The starting design was a nanobody set against a thioredoxin from Oceanospirillaceae, lying across a helical segment, neighboring strands and loops. Structures and binding effects here were computed, not measured, and may be mistaken.

Target: MDNTDIRLSSNGHSYPQPLAVAWFSARWCAPCKQLAPIIDRIKSAYQDRLHIEKIDVDDQPELAAEFGVRAVPTLVLISRKKVLSFTVGATPYSELSQWIDRYLDESGN

Starting nanobody: DVQLQESGGGLVQAGGSLRLSCAASGSVDDFLALGWWRQAPGKEREFVARIFDLDRITLADSVKGRFTISIDSAENTLALQMNRLKPEDTAVYYCFAFEYRQYWGQGTQVTVSS

Numbering runs sequentially along each chain, not by an antibody scheme. In CDR1, the binder's Leu32 touched target Phe67. From CDR2, Phe52 rested on Glu66 and Phe67, Arg50 and Arg56 formed salt bridges with Glu66, and Asp53 formed one with Lys81. From CDR3, Phe98 met the hydrophobic Ile55, Leu63, Phe67 and Ile78, while Gln102 hydrogen-bonded to Glu53 and the Lys54 backbone. Each design was compared with the parent, the best design up to that point.

## Design 1

Bottom line on F52V+R101I: much poorer predicted binding. The binder's Phe52 had covered target Glu66 and Phe67, and Arg101 had lain against His51 and Glu53. Valine has less reach and isoleucine no charge, but without a reliable pose neither could be singled out.

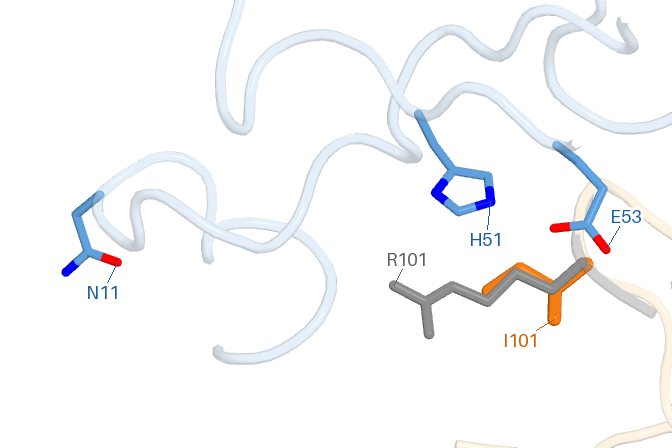
R101I near target His51 and Glu53, with the old side chain gray, the new one orange and target residues blue. Each close-up shows one of several predicted models, with close polar atoms joined by dashes; only those that persist from model to model count as bonds in the text.

## Design 2

For the L32W+D53N variant, predicted binding improved. Leu32 had touched only target Phe67, whereas tryptophan also reached Ile78, Lys81, Lys82 and Val83. Asn53 replaced the salt bridge to Lys81 with a hydrogen bond, and the binder's Phe31 backbone bonded to that lysine too. The broad indole plausibly buried more nonpolar surface, though the edits were not separated. This became the parent.

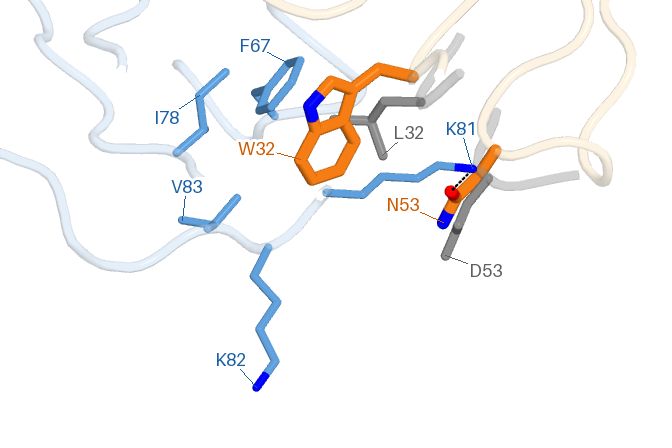
L32W+D53N beside target Phe67, Ile78, Lys81, Lys82 and Val83.

## Design 3

Against the target, R50E+F52W made for a far worse binder in the prediction. Arg50 had rested on target Glu62, and Phe52 on Glu66 and Phe67. No dependable placement emerged. Glutamate may have been repelled by this acidic helix, or tryptophan may have crowded it.

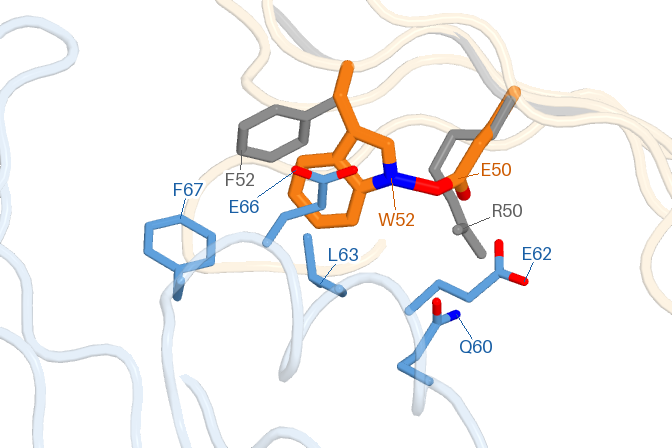
R50E+F52W laid onto the parent's pose, near target Glu62, Glu66 and Phe67.

## Design 4

Bottom line on F52R+R101T: sharply poorer computed binding. Arginine replaced the ring against target Glu66 and Phe67, and threonine shortened the side chain beside His51 and Glu53. The pose became uncertain, as in both earlier designs lacking Phe52, suggesting that this ring mattered.

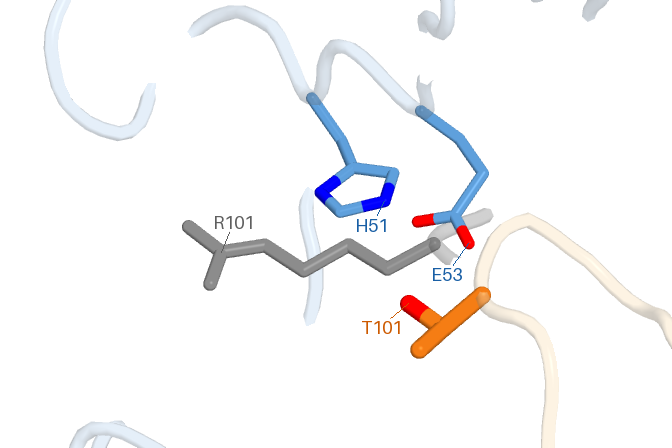
R101T beside target His51 and Glu53.

## Design 5

For the R50M+R101T variant, modelled binding improved. Met50 kept arginine's contact with target Glu62. Thr101 stayed against Glu53 and hydrogen-bonded to His51, as did the binder's Tyr100 backbone. Either edit could have supplied the gain, but threonine was tolerated here, pointing to F52R as the likelier problem in design 4. Both edits entered the parent.

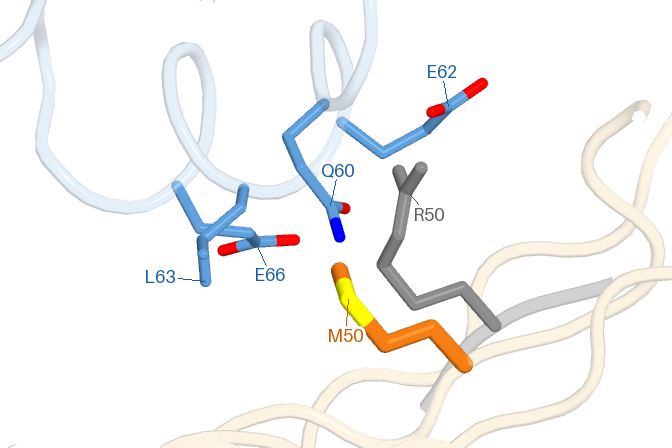
R50M near target Gln60, Glu62, Leu63 and Glu66.

## Design 6

Against the target, F31Y+R56N was predicted to make a much worse binder. Phe31 had bonded to target Lys81 through its backbone, which tyrosine could in principle also do. Asparagine, however, could not reproduce Arg56's salt bridge to Glu66. That made R56N the more natural suspect, although no trustworthy pose was available to check.

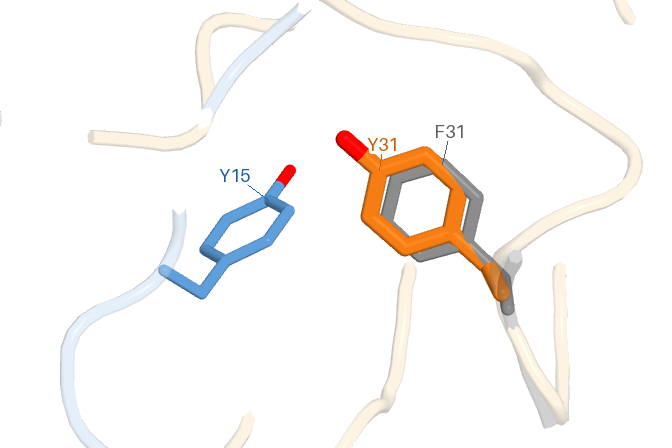
F31Y laid onto the parent's pose, near target Tyr15.

## Design 7

Bottom line on W32L+M50R, which restored two starting residues: far poorer predicted binding. Leu32 touched target Phe67, Ile78 and Lys81 but missed Lys82 and Val83, and the hydrogen bonds from Phe31 and Asn53 to Lys81 disappeared. Arg50 formed a salt bridge with Glu66 and bonded to the Glu62 backbone. These added polar contacts apparently could not offset the losses around Lys81.

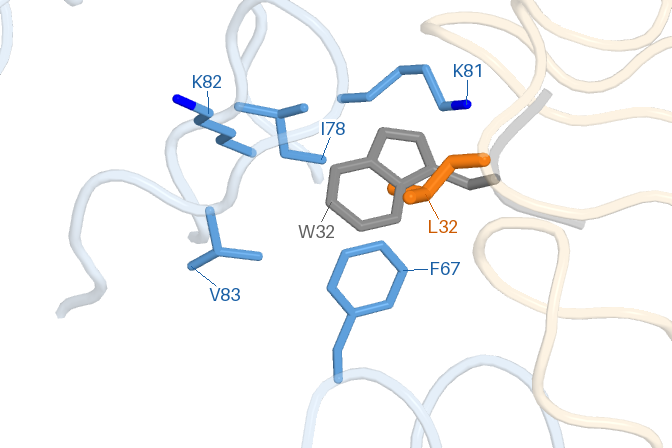
W32L beside target Phe67, Ile78, Lys81, Lys82 and Val83.

## Design 8

For the M50F+F96H variant, expected binding deteriorated greatly. Met50 had leaned on target Glu62, and Phe96, in CDR3, on Gln60. The complex could not be modelled with confidence. A rigid ring may have fitted poorly at position 50, or the smaller, polar histidine may have covered Gln60 less well.

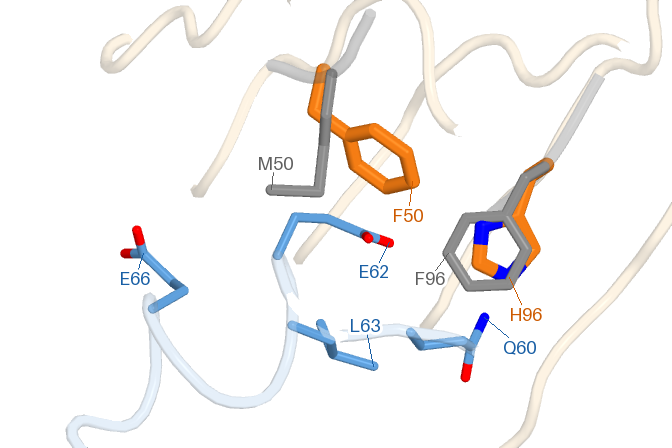
M50F+F96H near target Gln60, Glu62, Leu63 and Glu66.

## Design 9

Against the target, F98Y+Q102R made for a much worse binder by prediction, with no settled pose. Phe98 had sat among target Ile55, Leu63 and Phe67, where a hydroxyl might be buried without a partner. Gln102 had hydrogen-bonded to Glu53, Gln60 and the Lys54 backbone, a geometry that the longer arginine might not match.

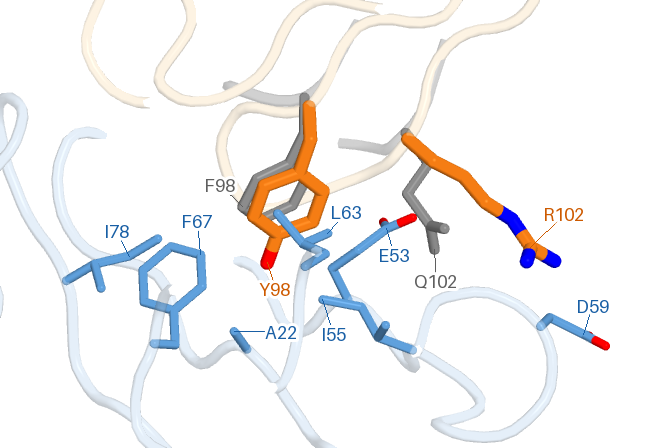
F98Y+Q102R laid onto the parent's pose, near target Glu53, Ile55, Leu63 and Phe67.

## Design 10

Bottom line on F31N+R56I: far poorer modelled binding. The binder lost the ring at position 31, whose backbone had bonded to target Lys81, and the charge that had paired with Glu66. Its placement was unresolved. The result echoed design 6, but both designs changed the same positions, so their contributions stayed entangled.

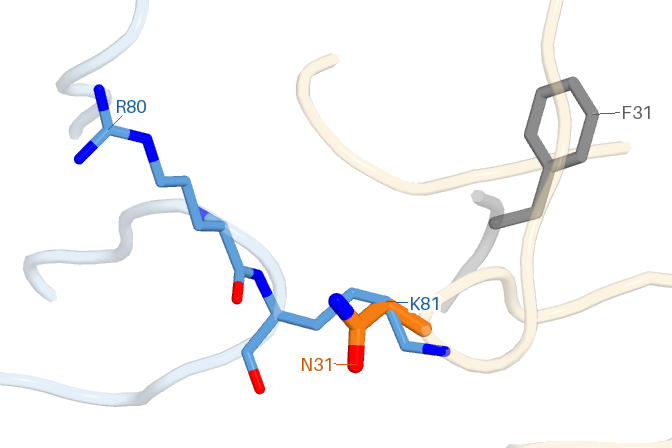
F31N laid onto the parent's pose, near target Arg80 and Lys81.

## Design 11

For the A33M+F98L variant, predicted binding deteriorated steeply. Ala33 had only grazed target Leu63, while Phe98 had pressed against Ile55, Leu63 and Phe67. No convincing arrangement was found. Methionine may have lacked room, or leucine may have underfilled the hydrophobic patch.

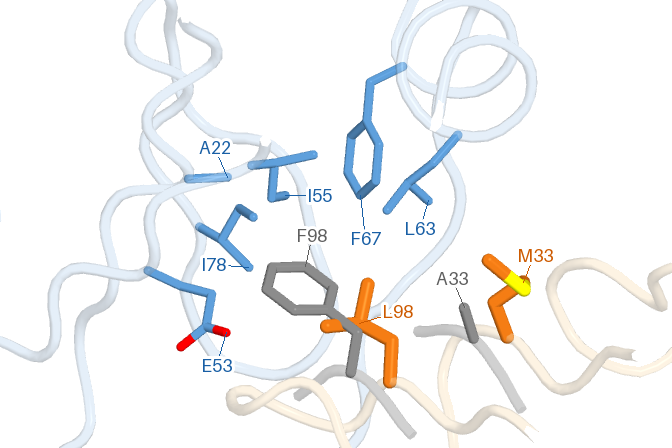
A33M+F98L near target Ile55, Leu63, Phe67 and Ile78.

## Design 12

Against the target, R56Y+E99T was computed to make a far worse binder. Glu99 had touched target Tyr15, and Arg56 had paired with Glu66. Once again a design without that salt bridge had no reliable pose, strengthening the case for Arg56 without isolating it.

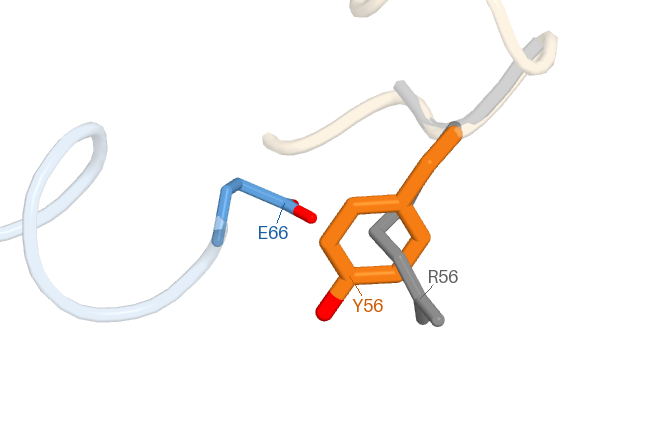
R56Y laid onto the parent's pose, beside target Glu66.

## Design 13

Bottom line on W32Y+F96Y: much poorer expected binding. Tyr96 kept the contact with target Gln60. Tyr32 touched Glu66, Phe67 and Lys81 but lost Ile78, Lys82 and Val83. The binder's Met50 also left Glu62, Phe52 left Phe67, and Asn53 lost its bond to Lys81. As with leucine, a smaller residue at position 32 seemed unable to replace the indole.

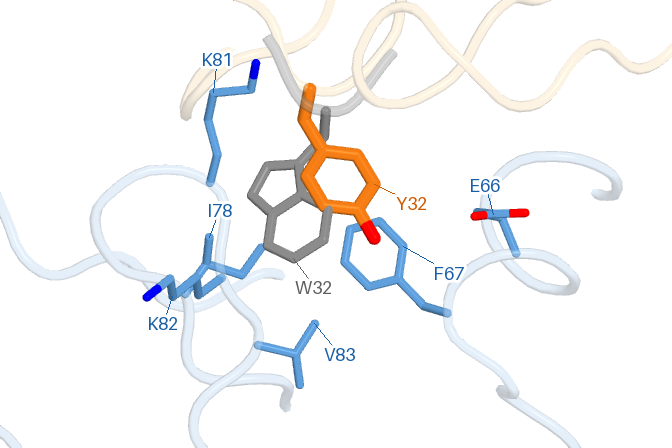
W32Y near target Glu66, Phe67, Ile78, Lys81 and Val83.

## Design 14

For the N53K+E99Q variant, computed binding deteriorated markedly, and the pose was uncertain. Asn53 had hydrogen-bonded to target Lys81, so lysine there may have brought like charges together. Neutralizing Glu99, which had touched Tyr15, looked the milder change.

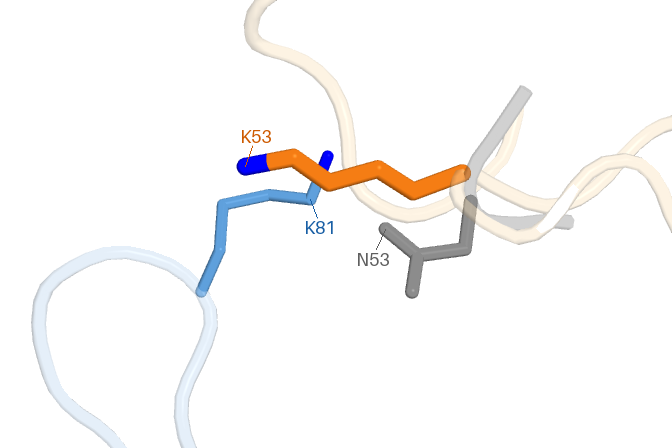
N53K laid onto the parent's pose, beside target Lys81.

## Design 15

Against the target, E99V+T101R made for a better predicted binder. Val99 lay against target Gln17, whereas glutamate had touched Tyr15. The restored Arg101 rested on His51 and Glu53, and the hydrogen bonds from Thr101 and Tyr100 to His51 were gone, so they were apparently dispensable. Removing an acid from a loop near target Glu53 may have helped, though the contacts did not clearly explain the gain. This became the parent.

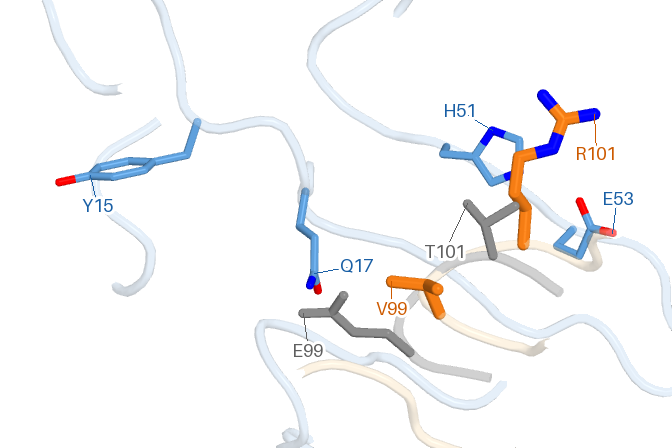
E99V+T101R near target Tyr15, Gln17, His51 and Glu53.

## Design 16

Bottom line on N53F+Y100M: far poorer predicted binding. Phe53 touched target Lys81 but could not hydrogen-bond like asparagine. Tyr100 had covered Gln17, Pro18 and His51, whereas methionine moved to Ala20, Ile78, Ser79 and Arg80. The binder's Trp32 gained a hydrogen bond to Glu66 and Phe96 reached Leu63, but Phe31 lost Lys81, and Phe52 lost Leu63 and Phe67. The interface seemed to have shifted at a net cost.

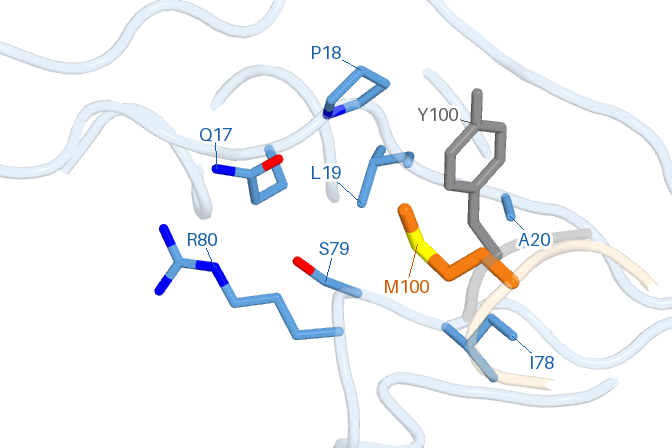
Y100M near target Gln17, Pro18, Ala20, Ile78 and Arg80.

## What the target favored

The best design overall was design 15, carrying L32W+R50M+D53N+E99V. It had a confidently modelled interface and was predicted to bind far better than the start.

Final nanobody: DVQLQESGGGLVQAGGSLRLSCAASGSVDDFWALGWWRQAPGKEREFVAMIFNLDRITLADSVKGRFTISIDSAENTLALQMNRLKPEDTAVYYCFAFVYRQYWGQGTQVTVSS

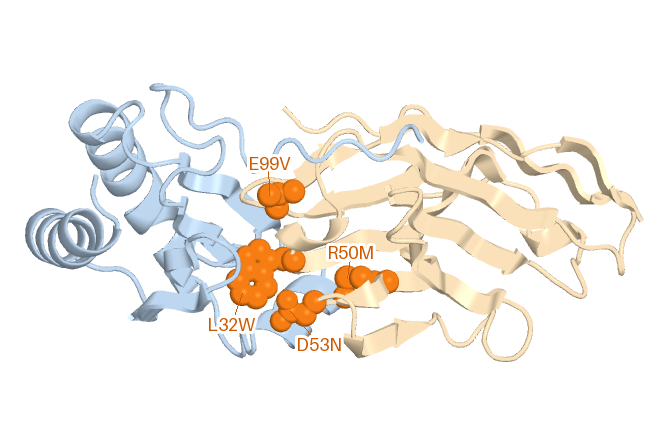
The final complex, with the target pale blue, the binder pale orange and side chains differing from the start as orange spheres.

Because edits came in pairs, preferences at single positions remained inferences. The predictions favored an aromatic core around target Phe67: tryptophan at binder position 32, extending to Ile78 and Val83, and phenylalanines at 52 and 98. Around that core they favored Arg56 paired with target Glu66, Asn53 hydrogen-bonded to Lys81, and Gln102 bonded to Glu53, Lys54 and Gln60. Flexible Met50 suited the surface of Glu62, with Phe96 against Gln60 and Val99 and Tyr100 near Gln17. Position 101 accepted arginine or threonine.

The changes to avoid, by these predictions, were shrinking Trp32, replacing the core phenylalanines even with similar residues, removing the charge at 56, placing an acid or a ring at 50, and putting lysine or phenylalanine opposite target Lys81.